Mutating a nanobody against a guanylate kinase-like protein

The target, a guanylate kinase-like domain-containing protein from Actinomycetota: MKLLVIIGPSGSGKSAAMRELQARGRIAVTPSWTTRPRRADESEATVEHRFVDDAEFDRLLNEGFFLQTISLFGHRYGMPPVEQPSGGVIPTIMMRAPRLNLVDEHYPEHVVYQIEAPFEEARARILAAGGIAEDDIRVTGWKEERALGEQLADRVIKATGSGPRLIEIIERALSEDFGSERGSP

The starting binder, a 120-residue nanobody: QVQLVETGGGLVQAGGSLRLSCAASGNTKYLISMGWFRQAPGKQRELVAAISLTGDTKYADSVKGRFTISRDNTKGSVYLQMNSLKPEDTAVYYCAASDTFSDFDDMSYWGRGTQVTVSS

Here is the predicted structure of the unmutated complex.
């Protein structure tokens, strides 16, 4: 199995791009489970997360569902083992750069893409999401996260203000690393 | 899965200098921040100096202007140059590192420590 790993600091549009590529059947994202409350602007079944309460998380943990779990700011996150999807669909996870140790330990064949926007564009998007202050870790840790990811990634993809353009750039990278999608224009 | 090993501690006269080194091994490529803490007998452990991946630094007020932290990201090493040492600097000095984006106070990994003794 050749795994695609998507990293990058917040505010790049990477979640929307991954949602579109999954809807096209190009990738299959395995989400992480979390006890963090879902924000008002998040779908219940996003590509990044499956939101559960503490009781459900404990049940899954006791059943051995997760390959790795962490606690962060009073919330738990768990990642199940990634399974090969059917057909030519690319198995994919989204994660933060410091957690790439999971990938190095368990998925010897993988490609890491960092998707990043310019800082001021990303900061504006993060703050515009509401309920997020300038002292939030997504803002204060942004530059450190970008720097780490640039050291670890196989490709750094610069997001510009257009979602369709970002998807086009990612698709070209996927064709080079995983092969072309049949029936493309 | 990171191990930290301190070197360079010892006995030094007041006004003297020491350089502490910390070598990291294991999964060091995920480290965000590194730093030095110290603990004197009967006191709580306190931050001495820390440095981020991008080079931002933080120092305890008691050491500003006397101590300098530096980092080699390729080796996973952190260094503390300690000048104008005072008897009050006598402590066990611990190397610490983090793989989270938290403030420098939330370290994930700790060394065994090295003794620094400053005689008057």

The site lies on target helices, around residues 97 to 104 and 137 to 152. It combines the hydrophobic Pro98, Leu100, Ile137, Leu148 and Leu152 with the acidic Asp104, Glu144 and Glu145. Numbering runs sequentially along each chain, without an antibody numbering scheme.

Every structure and every change in binding here is computed, and none is measured at the bench. Each mutant is made from the current lead, initially the starting nanobody, and compared with it.

1. What do Ser52Ala and Phe101Tyr do to the starting nanobody? Prediction: The mutant scores below it and is dropped. In CDR2, Ser52 hydrogen-bonds to the target's Glu144, while in CDR3, Phe101 lies against target Arg96, Pro98, Ile137, Glu144 and Glu145. Alanine removes a hydroxyl at one position and tyrosine adds one at the other. Either could be costly, but the mutant cannot be placed reliably on the target.

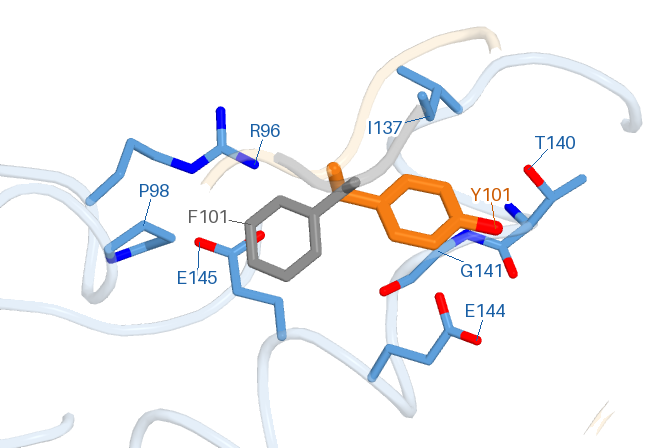
Phe101Tyr near target Arg96, Pro98, Ile137 and Glu144, with the old side chain gray, the new one orange and target residues blue. Dashes in these pictures mark polar contacts in a single prediction; the description keeps to bonds found in a majority of the models.

2. How does the binder respond to Asn27Ile with Thr100Gly? Prediction: It scores below the current lead, which stays. Asn27 in CDR1 only grazes target Glu105, as Thr100 in CDR3 does target Arg99. Such light contacts do not explain the loss, and the mutant's position is uncertain. Altered loop shape or flexibility is one possibility.

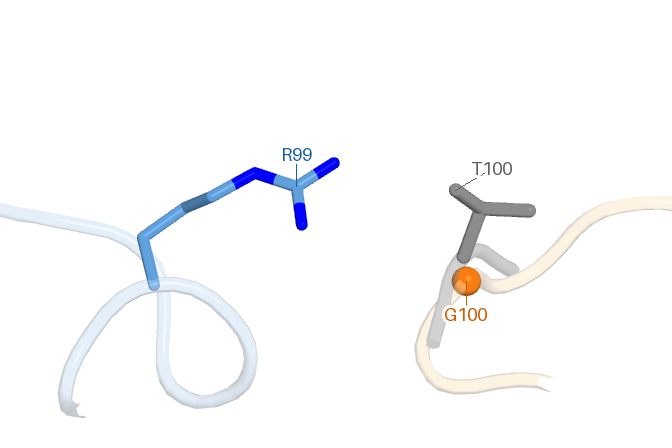
Thr100Gly beside target Arg99.

3. What comes of Ser102Thr on its own? Prediction: It scores about level with the current lead and is not kept. This CDR3 serine brushes the target's Phe73, and threonine finds no consistent partner. An extra methyl group seems to matter little at the edge of the interface.

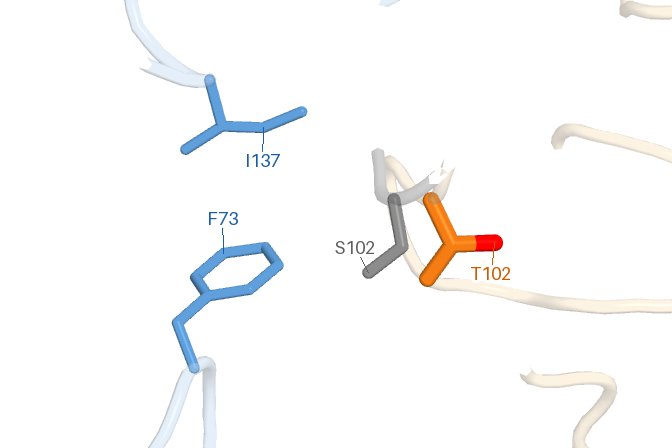
Ser102Thr with target Phe73 and Ile137.

4. What if CDR1 takes both Tyr30Trp and Ile32Trp? Prediction: The pair scores below the current lead and is set aside. Tyr30 rests against target Leu100, Asn101 and Leu152 and hydrogen-bonds to target Asp104, while Ile32 meets target Leu148. No dependable binding arrangement emerges for the mutant. Two bulky indole rings may crowd this surface, and the tyrosine hydroxyl is gone too.

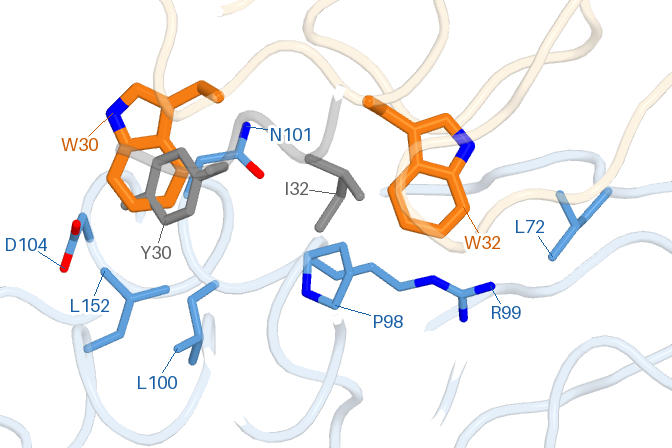
Tyr30Trp and Ile32Trp with target Leu100, Asn101, Asp104 and Leu152.

5. How does Phe101Leu fare alone? Prediction: It scores above the current lead and replaces it. Leucine keeps the ring's contacts with target Pro98, Ile137, Glu144 and Glu145, but no longer reaches target Arg96. The binder's Asp99 also loses its salt bridge to target Arg99. Since the gain comes despite these losses, a smaller, more flexible hydrophobic side chain probably fits better between Ile137 and the glutamates' carbon chains.

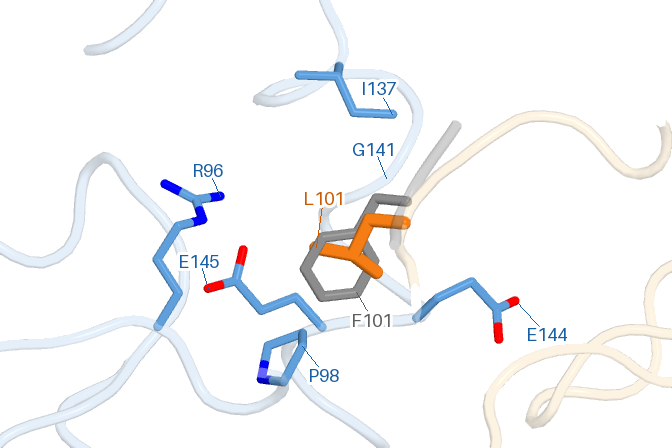
Phe101Leu among target Arg96, Pro98, Ile137, Glu144 and Glu145.

6. What happens with Ser52Gly and Leu53Gly in CDR2? Prediction: This mutant scores far below the current lead and is discarded. Ser52 and the backbone of Leu53 both hydrogen-bond to target Glu144, and the leucine covers target Ala147, Leu148 and Gln151. Adjacent glycines remove both side chains and probably loosen the loop, which may be why the modelled complex becomes unreliable.

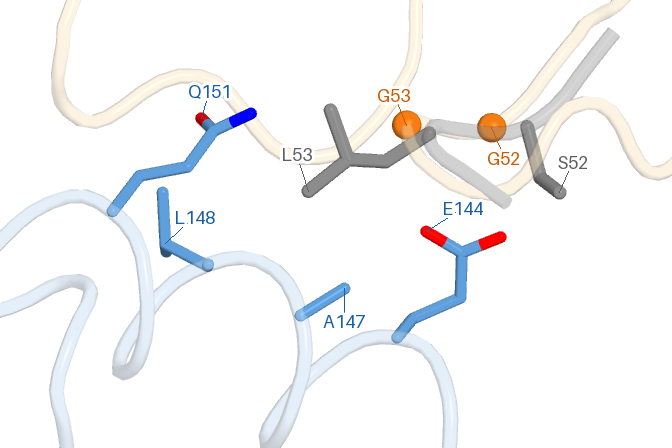
Ser52Gly and Leu53Gly facing target Glu144, Ala147, Leu148 and Gln151.

7. Where do Ile32Arg and Leu101Phe leave the design? Prediction: It scores far below the current lead, so neither mutation stays. Ile32 touches target Glu144 and Leu148, and Leu101 sits by target Pro98, Ile137, Glu144 and Glu145. The mutant's contacts are too uncertain to read. Phenylalanine undoes the gain of mutant 5, and arginine may add to the cost by putting a long, charged side chain against Leu148.

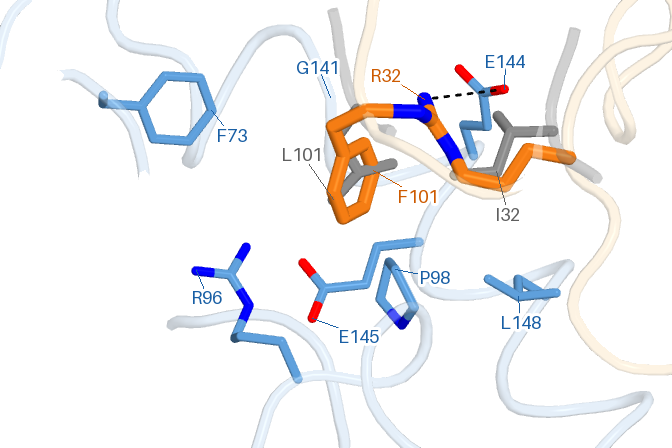
Ile32Arg and Leu101Phe near target Pro98, Glu144, Glu145 and Leu148.

8. What is the effect of Lys29Arg with Ser102Gly? Prediction: Together they score above the current lead, and both are carried forward. In CDR1, Arg29 retains lysine's salt bridge to target Asp104 and its contact with target Leu152, and its backbone gains a hydrogen bond to target Gln151. Gly102, like the serine, just skims target Ile137. Arginine's broad guanidinium group suits a carboxylate, though glycine could also help by letting CDR3 relax.

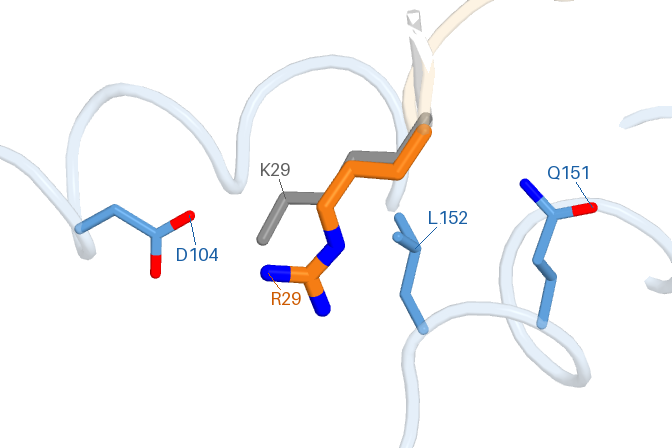
Lys29Arg with target Asp104, Gln151 and Leu152.

9. How do Leu53Ile and Thr54Ala work out? Prediction: The mutant scores above the current lead and takes over. Both old residues hydrogen-bond to target Glu144 through their backbones, and Thr54 through its hydroxyl too. All these bonds disappear. Ile53 keeps the contacts with target Ala147 and Leu148 and leans on Glu144, Ala54 nestles against target Lys143 and Glu144, and the binder's Ile32 gains contact with Glu144. Closer packing may outweigh the lost bonds, though the two mutations cannot be judged separately.

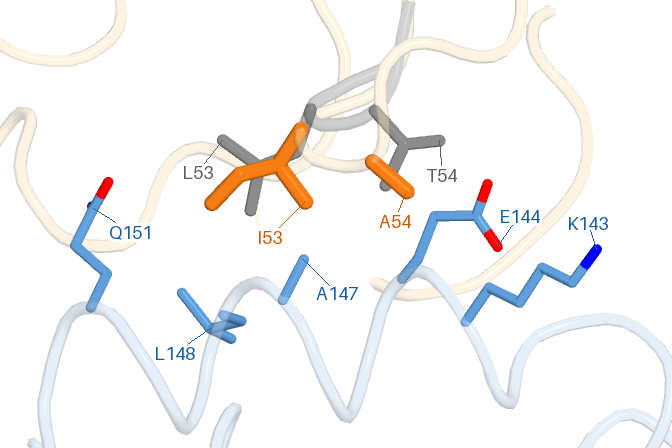
Leu53Ile and Thr54Ala along target Lys143, Glu144, Ala147 and Leu148.

10. What follows from Asp56Glu and Thr100Gln? Prediction: This combination scores above the current lead and succeeds it. Asp56 in CDR2 holds a negative charge close to target Glu144, whereas Glu56 only lightly contacts target Lys143 and Glu144. The longer side chain may ease the repulsion by moving its charge away. Neither threonine nor glutamine at binder position 100 has a lasting target contact, but an indirect contribution remains possible.

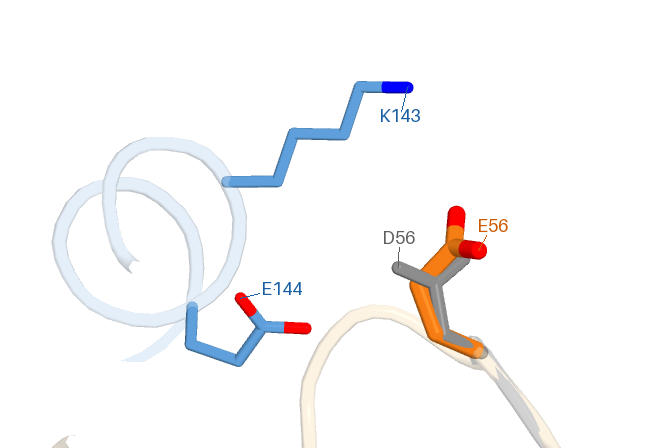
Asp56Glu beside target Lys143 and Glu144.

11. What about Tyr30Ile together with Ala54Glu? Prediction: The result scores far below the current lead and goes no further. By now Tyr30 hydrogen-bonds to both Asp104 and the Asn101 backbone of the target, which an isoleucine side chain cannot do. Glu54 brings a negative charge to where alanine touches target Lys143 and Glu144. Lost bonds and repulsion from Glu144 are both plausible causes, with no trustworthy structure to separate them.

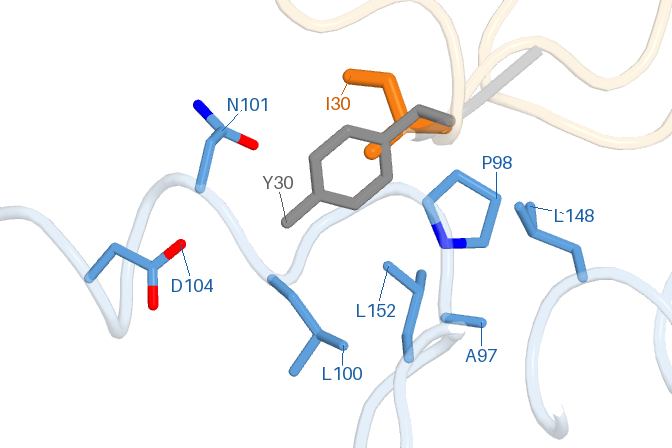
Tyr30Ile with target Leu100, Asn101, Asp104 and Leu152.

12. How does the design take Arg29His and Asp99Ser? Prediction: It scores below the current lead, which is retained. His29 keeps the backbone hydrogen bond to target Gln151 but loses the salt bridge to target Asp104 and the contact with target Leu152. Binder residue 99 only grazes target Pro98, before and after. The shorter, mostly neutral histidine is the likelier cause, and a new salt bridge from binder Glu56 to target Lys143 does not compensate.

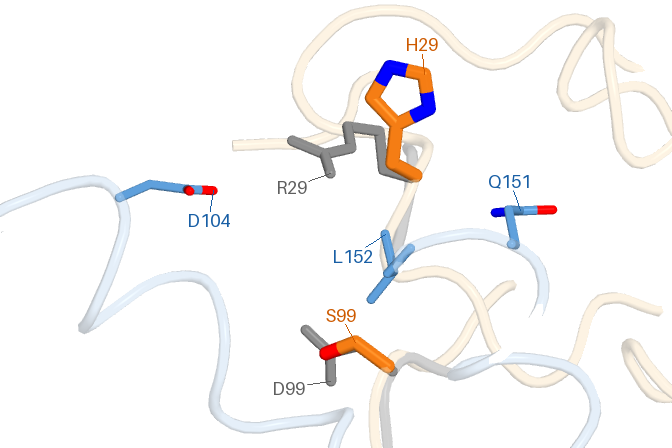
Arg29His near target Asp104, Gln151 and Leu152.

13. What do Tyr30His and Ile32Leu bring? Prediction: They score far below the current lead and are left behind. His30 keeps only target Leu152, giving up target Leu100, Asn101 and both hydrogen bonds. The neighboring Arg29 also loses its salt bridge to target Asp104. Leu32 preserves isoleucine's contacts with target Glu144 and Leu148 and adds target Pro98, so suspicion falls mainly on the histidine, which may be too short to replace tyrosine.

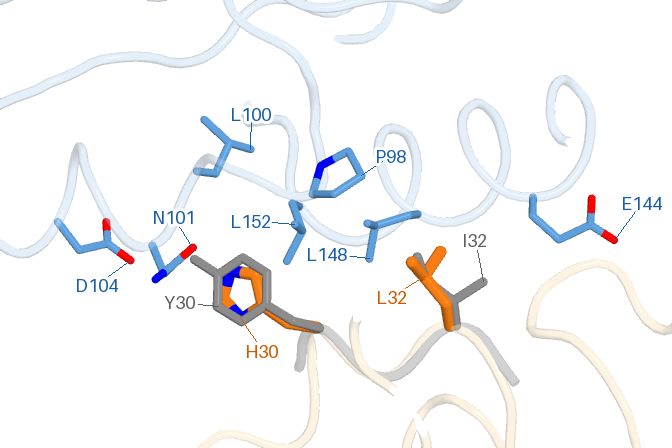
Tyr30His and Ile32Leu with target Pro98, Leu100, Asn101, Asp104, Leu148 and Leu152.

14. What results from Tyr30Asp with Leu101Ala? Prediction: Scoring far below the current lead, this mutant is rejected. Aspartate replaces a ring that lies against target Leu100 and Leu152 with a negative charge near target Asp104. Alanine removes most of the side chain that meets target Ile137, Glu144 and Glu145. Two anchors are probably weakened at once, and the binder's placement becomes unclear.

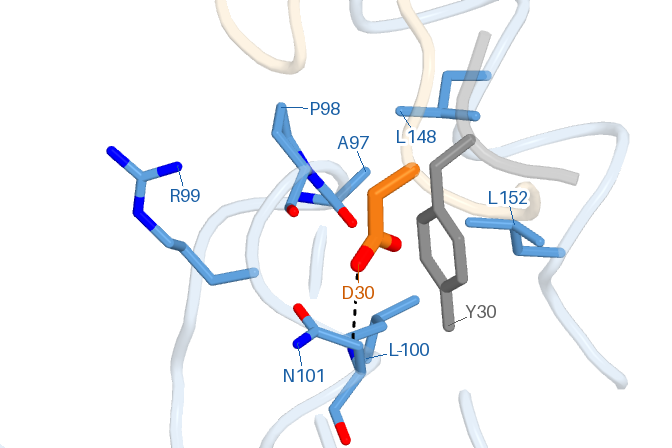
Tyr30Asp near target Pro98, Leu100, Asn101 and Leu152.

15. How do Ser52Ala and Leu101Asn compare? Prediction: They score far below the current lead and are not adopted. As in mutant 1, Ala52 lacks the hydroxyl that bonds to target Glu144. Asparagine is close to leucine in size but polar, so it may sit poorly against target Ile137. The complex is too uncertain to divide the loss between them.

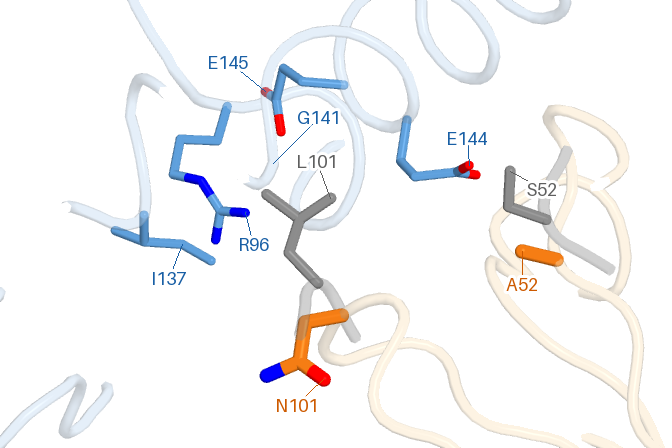
Ser52Ala and Leu101Asn with target Ile137, Glu144 and Glu145.

16. What is the outcome of Tyr30Phe with Gly102Tyr? Prediction: The mutant scores far below the current lead, which stands. Phe30 still contacts target Leu100, Asn101 and Leu152 and adds target Pro98, but both hydrogen bonds vanish with the hydroxyl. Tyr102 presses against target Ile137, which glycine only skims, and binder Glu56 gains a salt bridge to target Lys143. The missing hydroxyl probably matters, although replacing glycine with a large ring could also strain CDR3.

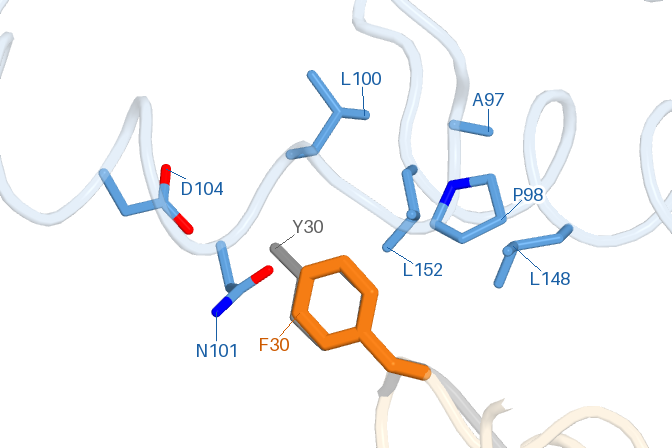
Tyr30Phe with target Pro98, Leu100, Asn101, Asp104 and Leu152.

The best design overall is mutant 10: QVQLVETGGGLVQAGGSLRLSCAASGNTRYLISMGWFRQAPGKQRELVAAISIAGETKYADSVKGRFTISRDNTKGSVYLQMNSLKPEDTAVYYCAASDQLGDFDDMSYWGRGTQVTVSS

It carries Lys29Arg, Leu53Ile, Thr54Ala, Asp56Glu, Thr100Gln, Phe101Leu and Ser102Gly. It scores far above the starting nanobody, and its interface is predicted with confidence.

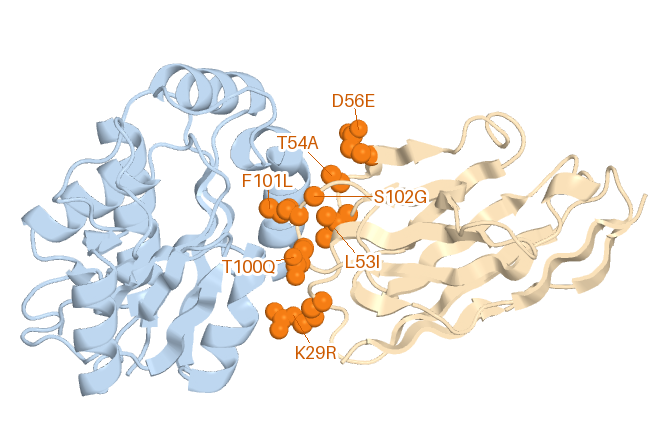
The whole final complex, with the target pale blue, the binder pale orange and side chains that differ from the start as orange spheres.

What does this target want from a binder? In CDR1, the predictions favor a long, positive side chain at 29, arginine in the final design, to pair with target Asp104. They favor tyrosine at 30, whose ring meets target Leu100 and Leu152 while its hydroxyl supplies hydrogen bonding, and isoleucine at 32 against target Leu148.

Around target Glu144, they favor a small hydrogen-bond donor, serine, at binder position 52, a branched hydrophobic residue at 53 and a small neutral one at 54. Glutamate at 56 may keep like charges apart better than aspartate. At binder position 101, they favor leucine against target Ile137, Glu144 and Glu145.

The predictions argue against replacing Tyr30 or Ser52, putting bulk or charge at 32, stripping CDR2 to glycines, and crowding target Glu144 with acidic groups. Aromatic, tiny or polar residues at binder position 101 also look unfavorable. Only the preference for leucine over phenylalanine there rests on a single mutation, and the rest is inferred from mutations made in pairs.